# Designing an antibody Fv against the Weeksellaceae PepSY domain protein

The most distinctive residue of this site is the target's F70, an aromatic side chain on a strand, which four VH side chains touched in the starting design: L31, V54, V101 and F102. The target is a PepSY domain-containing protein from Weeksellaceae. Around F70 lie more greasy and aromatic residues (Y57, I67, P68, Y72, F82, M84), and around those a charged rim, with K32 and K34 on one side and D59 and D65 among the acids.

The binder is an antibody Fv. VH did most of the work at the start: F28, E30 and L31 from CDR-H1, L53 to D56 from CDR-H2, E74 from the framework, and V101 to R104 from CDR-H3. VL added Y30 and K50. Everything below, structures and outcomes alike, was computed; no assay stands behind it.

Residues are numbered sequentially along each chain. Each step tested one or more swaps on the best design so far.

Target sequence: MITKEQALENVKKYLEERKRNYIRIAKVDEIKLKENTKVPYPFSKYYEKEKNMYNVYYDVERGYDEIPYFVYIDAETGEVLFTMTEHGYAEDWED

Starting design: VH: QVQLVQSGAEVRKPGASVKVSCKASGDFFELWTMSWVRQAPGQGLEWMGGIYLVKDEINYAQAFQGRVTITANESTSTAYMELSSLRSEDTAIYYCARDNVFYRSFDYWGAGTLVTVSS VL: DIQMTQSPSTLSASIGDRVTITCRASEGIYNNLAWYQQKPGKAPKLLIYKNKPLDSGAPSRFSGSGSGTDFTLTISSLQPDDFATYYCQQRDKDGSTFGGGTKLEIK

Computed backbone of the complex, before any changes:
């Protein structure tokens, strides 16, 4: 299982590679393990497979609001699985 | 579909404490703020406080600061509200409600738990 | 510490009427306002969030308007199912406050 520090670094790299700007990102002590949970993203190769995953949030600015997005990362491999947003999965917006 | 199932009715004497539970169905419980709202007989809705697990944030209404404790257990998808130093004026129905953090509104409500405080 | 003042406290109306209920915040809340319907013995039901979007379970005759501190819920043509108590609610990052409620009664 990767550390919470490694999970945060992997998420930061993932966001940077996709040019996803943020106001704020979760601190290491805010990162929590979610065990044995089915991946809900229909276009993931892991769809409906159970995984241990970390949740790393980041806040974005939307008009006058600050809105959280939630990155879920495989706790065993360090691979980002999906990003949950108010408008569905952020991965659906990428080329 | 999200369902919020609350614990059963409680009777307490003044000065005691009460703890009400609210179990949420489904996955990703931690993404939601769980709020507690009470309604005394014939009265309006009163927000008591809420817990936002992802950010470890707990907020209490000023009127309940010092008497209310809100907690949650992620593994059981259950939120708790404990109200101490009970008075007869605390007789009310206590609701839990799921706060949709994206839309800042309570989209799912429990059926309520009647707490009666009588001498 | 935001106060929500809702008016009127009681409103009598007939089926088919256009009904308006107002809500005023003690300070600016942008569009962070929700409207709820509550029938006796039931939990409140969300009607409108973020001032204007209609919740998927709410009838299209409900609409929200206003901004900043002054908000209005409108029922375009009152139906029998609409006799209930209505609450506005502000919800910011730190907490929430409900209005005092408006009981809508059949005339």
């Amino acid at each position: 299982m990767i550390t919470k520090e490694q999970a945060l670094e992997n998420v930061k790299k993932y966001l940077e590679e996709r040019k996803r700007n943020y106001i704020r990102i979760a601190k290491v002590d805010e990162i929590k393990l979610k065990e044995n949970t089915k991946v809900p993203y229909p276009f993931s190769k892991y769809y409906e497979k159970e995984k241990n995953m970390y949740n790393v949030y980041y806040d974005v600015e939307r008009g006058y609001d600050e809105i959280p997005y939630f990155v879920y990362i495989d706790a065993e491999t360090g691979e980002v699985l999906f990003t949950m947003t108010e408008h569905g999965y952020a991965e659906d917006w990428e080329d | 579909q999200v369902q919020l199932v609350q614990s059963g009715a409680e009777v307490r004497k003044p000065g005691a404490s009460v703890k009400v539970s609210c179990k949420a169905s489904g996955d990703f419980f931690e993404l939601w703020t769980m709020s507690w709202v009470r309604q005394a007989p014939g009265q309006g809705l009163e927000w008591m406080g809420g817990i936002y697990l992802v950010k470890d944030e707990i907020n209490y209404a000023q009127a309940f600061q010092g008497r209310v404790t809100i907690t949650a257990n992620e593994s059981t998808s259950t939120a708790y509200m404990e109200l101490s130093s009970l008075r007869s004026e605390d007789t009310a129905i206590y609701y839990c409600a799921r706060d949709n953090v994206f839309y800042r509104s309570f989209d799912y409500w429990g059926a309520g738990t009647l707490v009666t405080v009588s001498s | 510490d935001i106060q929500m003042t809702q008016s009127p406290s009681t409103l009598s109306a007939s089926i088919g009427d256009r009904v308006t209920i107002t809500c005023r915040a003690s300070e600016g809340i942008y569009n962070n306002l929700a409207w709820y319907q509550q029938k006796p013995g039931k939990a409140p039901k969300l009607l409108i969030y973020k001032n204007k979007p209609l919740d998927s379970g709410a009838p299209s005759r409900f609409s929200g308007s206003g901004s900043g501190t002054d908000f209005t819920l409108t029922i375009s043509s009152l139906q029998p199912d609409d006799f209930a108590t209505y609450y506005c609610q502000q919800r910011d990052k730190d907490g929430s406050t409900f209005g005092g409620g408006t009981k809508l009664e059949i005339k």

## 1. VH D56->Q

This step swapped D56 in CDR-H2, an acid next to the target's K32. Versus the best design so far, the D56->Q variant was predicted to be about an equally good binder, so the design was left unchanged. D56 had formed a salt bridge with K32; Q56 only rested against it. VH Y103 also lost its hydrogen bond to the backbone of the target's E86. The charge at 56 may have been dispensable because VH E74 offered K32 a second acid.

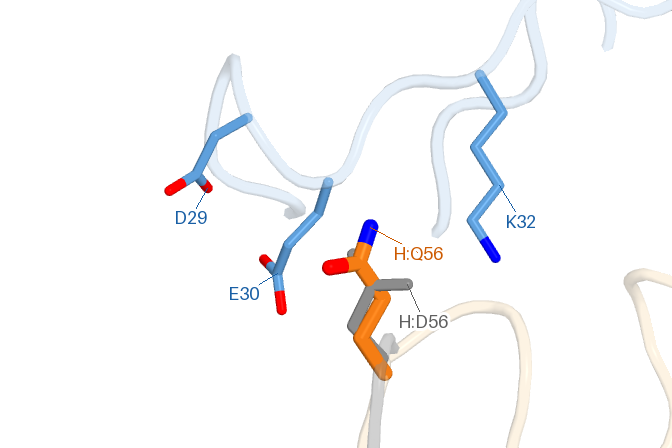
Close-up of VH D56->Q with the target's D29, E30 and K32; the old side chain is gray, the new one orange and the target's residues blue. The close-ups each come from a single predicted structure, whose polar contacts are dashed; only those that persist from model to model count as bonds in the text.

## 2. VH L31->F + F102->Y

Two swaps came together here, L31->F in CDR-H1 and F102->Y in CDR-H3, both at residues touching F70. With both adopted, the target was expected to be held more weakly, and neither was kept. F31 still covered F70 and M84 and reached T85, but lost Y72. Y102 gained hydrogen bonds to the backbone of P68 and E86 and a contact with P68, yet lost F70 and T85. Nearby, V101 let go of F70, and F28 lost T37 and F82, while E30 gained a contact with F70. The new hydrogen bonds probably did not repay the lost greasy contact, though the pair cannot say which swap cost more.

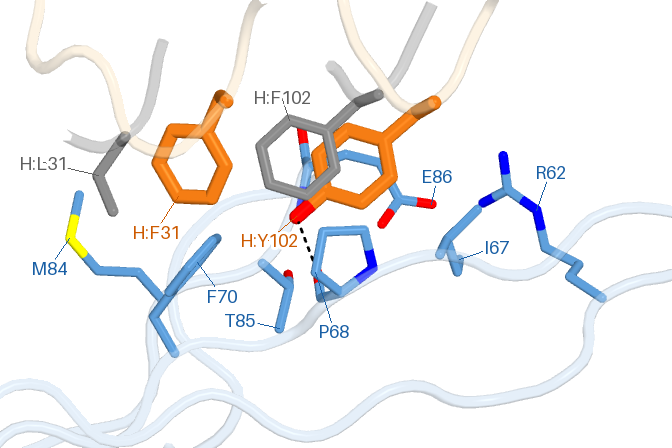
Close-up of VH L31->F + F102->Y with the target's R62, I67, P68, F70, M84, T85 and E86.

## 3. VH D56->G + F102->Y

F102->Y was tried again, this time with D56->G. The double variant looked like a worse binder than the best design so far, by prediction, and was dropped. G56 has no side chain, so the salt bridge with K32 vanished and nothing steady replaced it. Y102 kept only E86 of the four target residues F102 had touched. V101 also lost F70, and Y103 its hydrogen bond to E86's backbone. Thinner contact around F70 is a likely reason, but the two swaps were not separated.

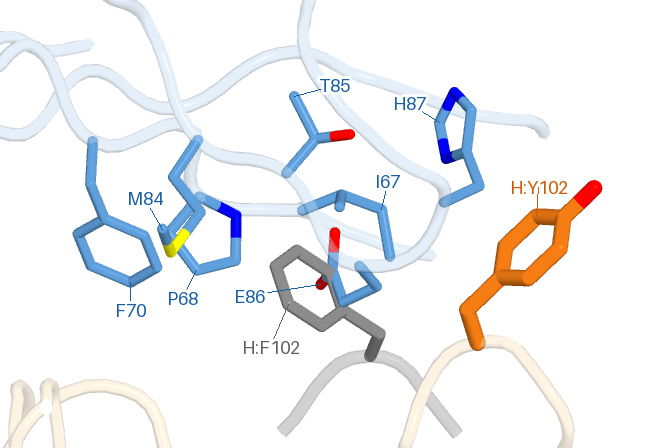
Close-up of VH F102->Y with the target's I67, P68, F70, M84, T85, E86 and H87.

## 4. VH R104->H

R104, in CDR-H3, formed a salt bridge with the target's D65. The R104->H variant was probably about as good a binder as the best design so far, in the model's estimate, and the design did not change. H104 still touched D65, but without the salt bridge. VL K50 had also been paired with D65, which may be why weakening one partner mattered little.

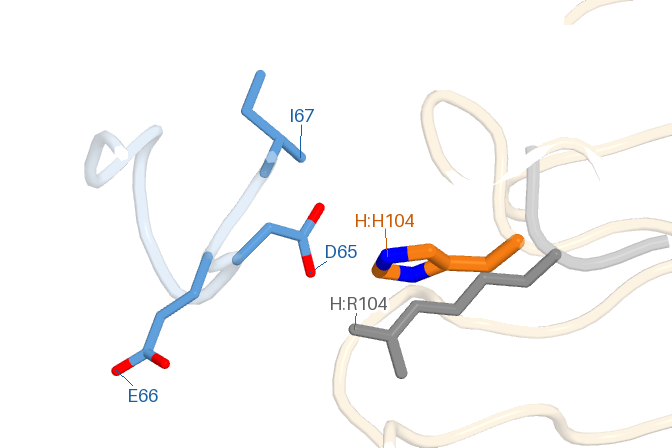
Close-up of VH R104->H with the target's D65, E66 and I67.

## 5. VH L31->G

This swap took the whole side chain off position 31 in CDR-H1, where L31 had covered F70, Y72 and M84. Should L31->G be adopted, the target was predicted to be held far more weakly, so L31 stayed. The model could not place G31 reliably enough for its contacts to be read. The simplest inference is that the site needs a side chain here, since glycine has none to offer the target's aromatics.

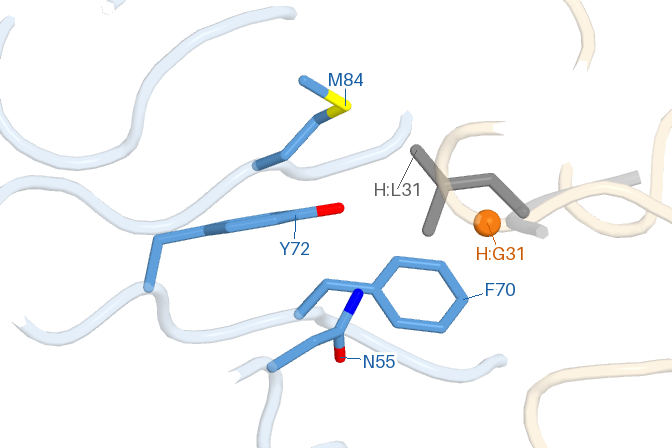
Close-up of VH L31->G with the target's N55, F70, Y72 and M84.

## 6. VH F28->V + L31->Q

Both swaps sat in CDR-H1. F28 had lain across K34, T37, P40, Y72 and F82, beside L31. The paired variant looked like a worse binder than the best design so far, according to the prediction, and was set aside. V28 kept only K34. Q31 held on to F70 and made a hydrogen bond to Y72, but lost M84. E30 lost its own hydrogen bond to Y72, and V101 its contact with F70. Valine is much smaller than phenylalanine, so lost coverage at 28 probably contributed; Q31's share is unknown.

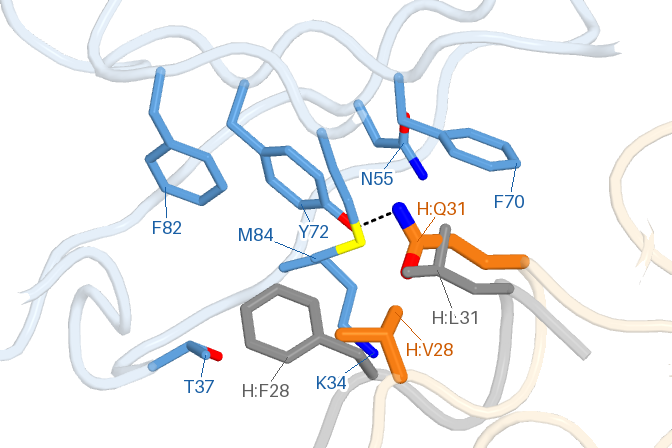
Close-up of VH F28->V + L31->Q with the target's K34, T37, N55, F70, Y72, F82 and M84.

## 7. VH Y103->A

Y103, in CDR-H3, reached the target through a hydrogen bond to the backbone of E86. Versus the best design so far, the Y103->A variant was computed to be roughly an equally good binder, and Y103 was retained. A103 made no lasting contact with the target, and V101 lost F70 as well. The hydrogen bond seems to have been worth little, perhaps because F102 still covered E86.

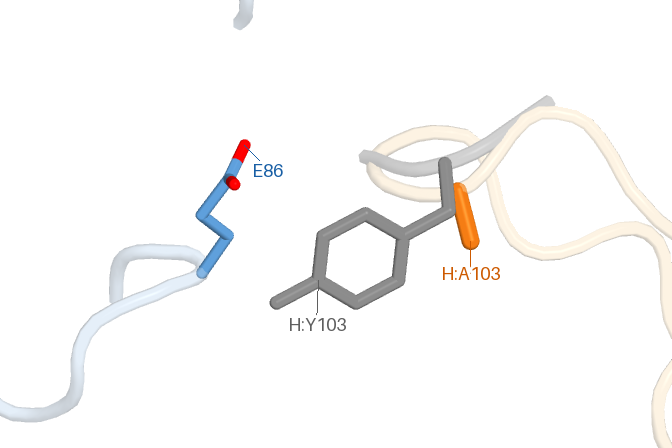
Close-up of VH Y103->A with the target's E86.

## 8. VH V54->L

V54 in CDR-H2 touched Y57 and F70, and this swap made it one carbon larger. Should V54->L be adopted, the target was expected to be held more weakly, so V54 stayed. L54 kept both aromatics and even added N55. The contacts do not explain the loss.

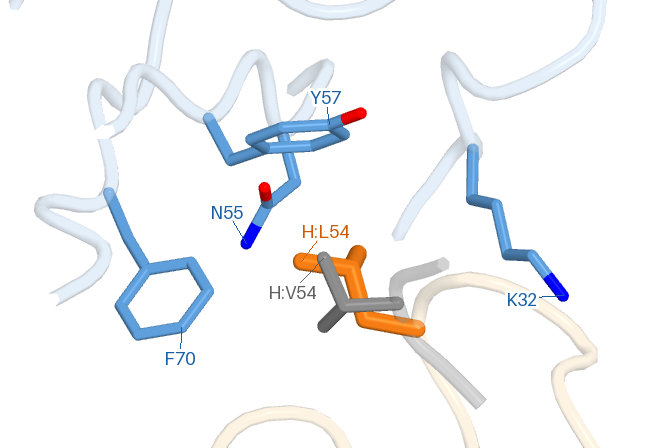
Close-up of VH V54->L with the target's K32, N55, Y57 and F70.

## 9. VL N32->S

N32 in CDR-L1 sat at the edge of the interface, with only marginal contact to the target's D65. The N32->S variant looked neither clearly better nor clearly worse than the best design so far, by prediction, and N32 remained. S32 was just as peripheral. The salt bridge between VL K50 and D65 disappeared, apparently at little cost. Swapping one small polar side chain for another probably changed little at this spot.

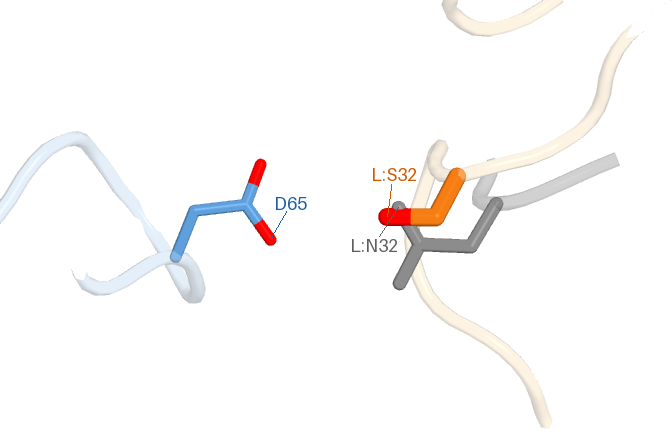
Close-up of VL N32->S with the target's D65.

## 10. VH L31->F + D56->E

L31->F returned, now alongside D56->E. Versus the best design so far, the double variant was predicted to be the weaker binder, and it was not carried forward. E56 preserved the salt bridge with K32, as expected of a swap between two acids. F31 kept Y72 and gained N55, but lost F70 and M84. That lost greasy contact is the likelier cause, although D56->E was never tested alone.

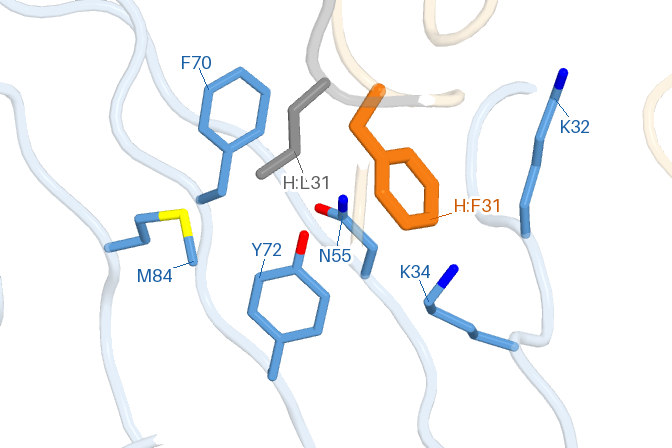
Close-up of VH L31->F with the target's K32, K34, N55, F70, Y72 and M84.

## 11. VH F102->W

This step enlarged the aromatic at position 102 in CDR-H3. Should F102->W be adopted, the target was predicted to be held more tightly, so W102 became part of the best design so far. F102 had covered I67, F70, T85 and E86. W102 kept all four, added P68 and made a hydrogen bond to P68's backbone. Tryptophan probably suits this patch because it combines a broad aromatic surface with a polar NH.

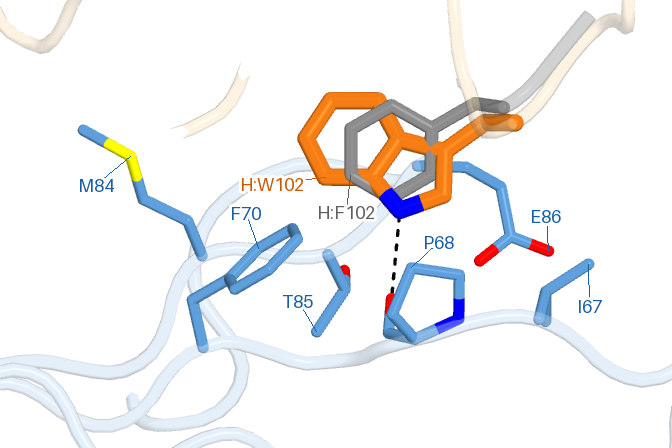
Close-up of VH F102->W with the target's I67, P68, F70, M84, T85 and E86.

## 12. VH K55->R + VL N32->R

This step placed an arginine on each chain, at VH 55 in CDR-H2 and VL 32 in CDR-L1. The paired variant looked like a better binder than the best design so far, again by prediction, and both swaps were carried forward. K55 had touched Y57 and paired with D59. R55 stayed on Y57, added a hydrogen bond to it, and exchanged D59 for a salt bridge with the target's E30; like K55, it sat near the like-charged R24. R32 formed a salt bridge with D65 and a hydrogen bond to the backbone of Y64, while VL K50 lost its own link to D65. VH E74 also gained packing contact with K32. Arginine's charge and several NH groups fit these acidic, polar surroundings, but the gain belongs to the pair.

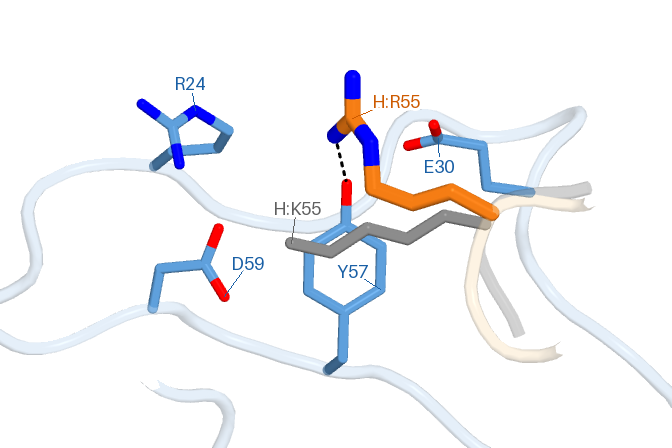
Close-up of VH K55->R with the target's R24, E30, Y57 and D59.

## 13. VH F28->M + W102->Y

One swap fell in CDR-H1 and the other in CDR-H3, each replacing a large aromatic. Versus the best design so far, the double variant was probably a far weaker binder, as modelled, and both residues were restored. F28 had covered K34, T37, P40, Y72, F82 and M84; M28 kept only Y72. Y102 retained the hydrogen bond to P68's backbone, along with I67, P68, T85 and E86, but lost F70. Elsewhere L31 lost Y72, V54 lost Y57 and E74 lost its packing on K32. Reduced aromatic coverage at both positions is a reasonable explanation, with the shares unresolved.

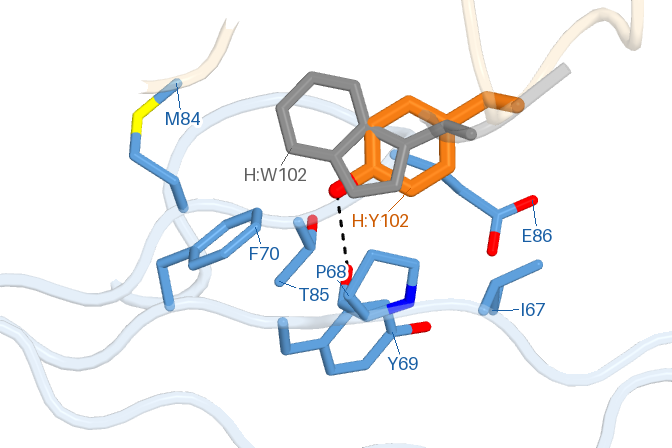
Close-up of VH W102->Y with the target's I67, P68, Y69, F70, M84, T85 and E86.

## 14. VH W102->F

This swap put the original phenylalanine back at 102, now with both arginines in place. Should W102->F be adopted, the target was expected to be held more weakly, so W102 stayed. F102 kept F70, T85 and E86 but lost I67, P68 and the hydrogen bond to P68's backbone. The smaller ring, with no NH, probably gave up both surface and polar contact.

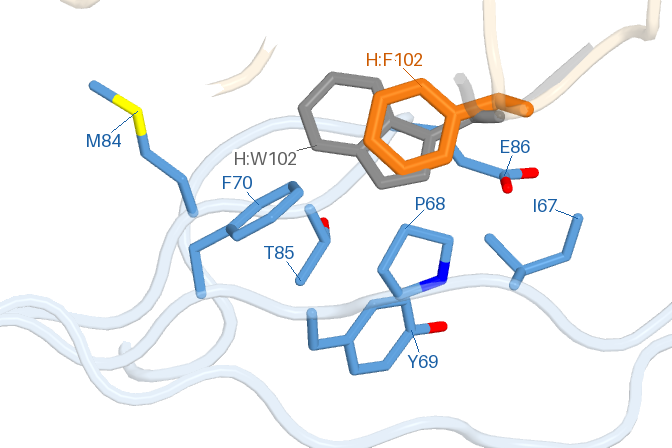
Close-up of VH W102->F with the target's I67, P68, Y69, F70, M84, T85 and E86.

## 15. VH R55->F

Here an aromatic took the place of the arginine beside the target's Y57. The R55->F variant looked like a worse binder than the best design so far, in the computed comparison, and R55 was kept. F55 still packed against Y57 but lost the hydrogen bond to it and the salt bridge with E30. Y103 regained contact with E86, including a hydrogen bond to its backbone. Against that, V54 lost Y57, E74 its packing on K32, and R104 its salt bridge with D65. An uncharged ring cannot answer E30, which probably accounts for part of the loss.

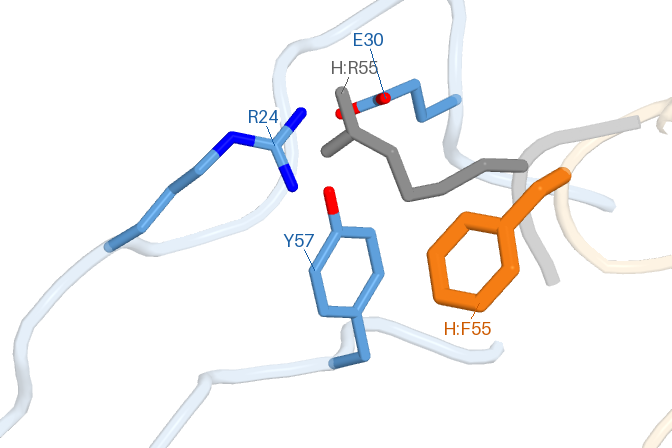
Close-up of VH R55->F with the target's R24, E30 and Y57.

## 16. VL R32->G

This swap removed the arginine side chain from CDR-L1. Versus the best design so far, the R32->G variant was predicted to be the weaker binder, and R32 stayed. The salt bridge with D65 and the hydrogen bond to Y64's backbone both went, and G32 put nothing steady in their place. VL N31 and Y30 moved in on D65, N31 with a hydrogen bond. On VH, W102 exchanged I67 for M84, and R104 lost a hydrogen bond to E66's backbone. The neighbors probably could not make up for the missing positive charge.

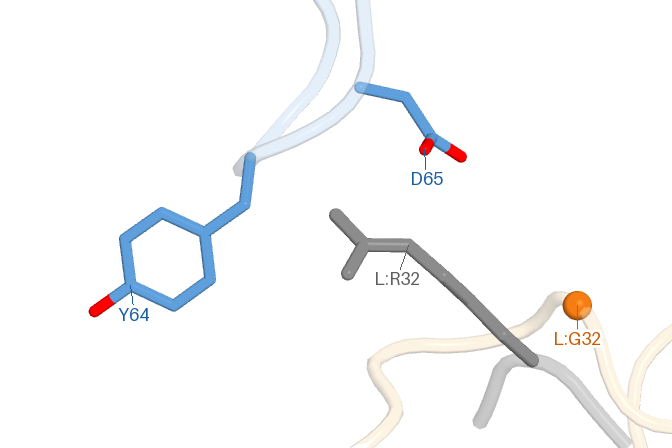
Close-up of VL R32->G with the target's Y64 and D65.

## 17. VH L31->N

Position 31 now received a short polar side chain in place of leucine, which was touching F70 and Y72. Should L31->N be adopted, the target was predicted to be held more tightly, so N31 entered the best design so far. N31 stayed against F70 and made hydrogen bonds to both N55 and Y72, while W102 gained M84. Asparagine's small amide probably suits a spot where polar groups sit beside an aromatic ring.

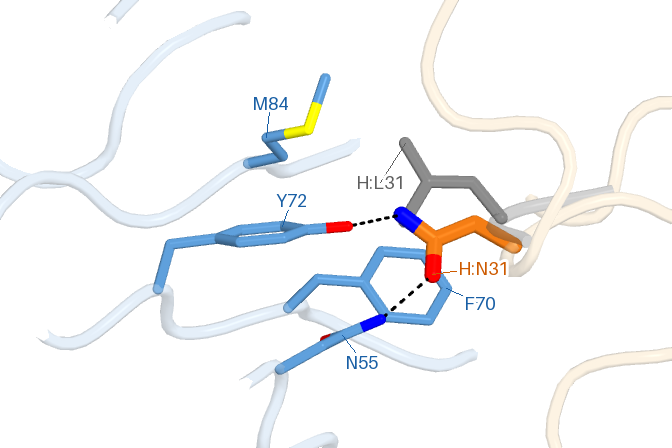
Close-up of VH L31->N with the target's N55, F70, Y72 and M84.

## The final design

The overall best was the step 17 design, carrying VH L31->N, K55->R and F102->W with VL N32->R. It was predicted to bind far better than the starting design, with a confidently modelled interface.

Final design: VH: QVQLVQSGAEVRKPGASVKVSCKASGDFFENWTMSWVRQAPGQGLEWMGGIYLVRDEINYAQAFQGRVTITANESTSTAYMELSSLRSEDTAIYYCARDNVWYRSFDYWGAGTLVTVSS VL: DIQMTQSPSTLSASIGDRVTITCRASEGIYNRLAWYQQKPGKAPKLLIYKNKPLDSGAPSRFSGSGSGTDFTLTISSLQPDDFATYYCQQRDKDGSTFGGGTKLEIK

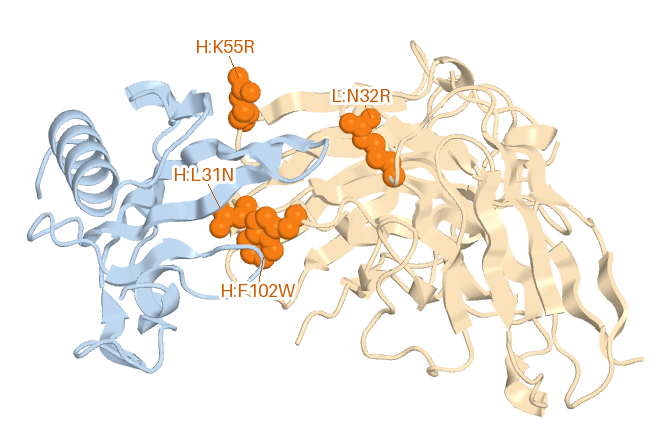
The whole final complex, with the target in pale blue, the binder in pale orange and the side chains that differ from the start as orange spheres.

## What this target wants from a binder

The predictions favor a broad aromatic at VH 102, over I67, P68, F70, T85 and E86. Tryptophan outranked phenylalanine in both direct comparisons. Tyrosine appeared only in losing pairs, so its own cost is uncertain.

VH 31 needs a side chain that meets F70 while satisfying N55 and Y72. Asparagine did this best, leucine was serviceable, and glycine was strongly disfavored. Phenylalanine and glutamine lost only in company, so the case against them is weaker.

VH 28 seems to want a large aromatic: valine and methionine both shed contacts, though always beside another swap. At VH 54, valine is the safer choice over leucine, for reasons the contacts do not show.

On the charged rim, arginine is favored at VH 55, facing E30 and Y57, and at VL 32, facing D65 and Y64. The two arrived together, but replacing either one, with phenylalanine at 55 or glycine at 32, was predicted to weaken binding. VH E30 and E74 kept salt bridges with K34 and K32 in the final model, though neither was varied.

VH 56, 103 and 104 look more forgiving, since glutamine, alanine and histidine respectively each changed little when tried alone in the early design. The main things to avoid are bare glycine at VH 31 or VL 32, shrinking the aromatic at VH 102, and giving up charge at VH 55 for more grease.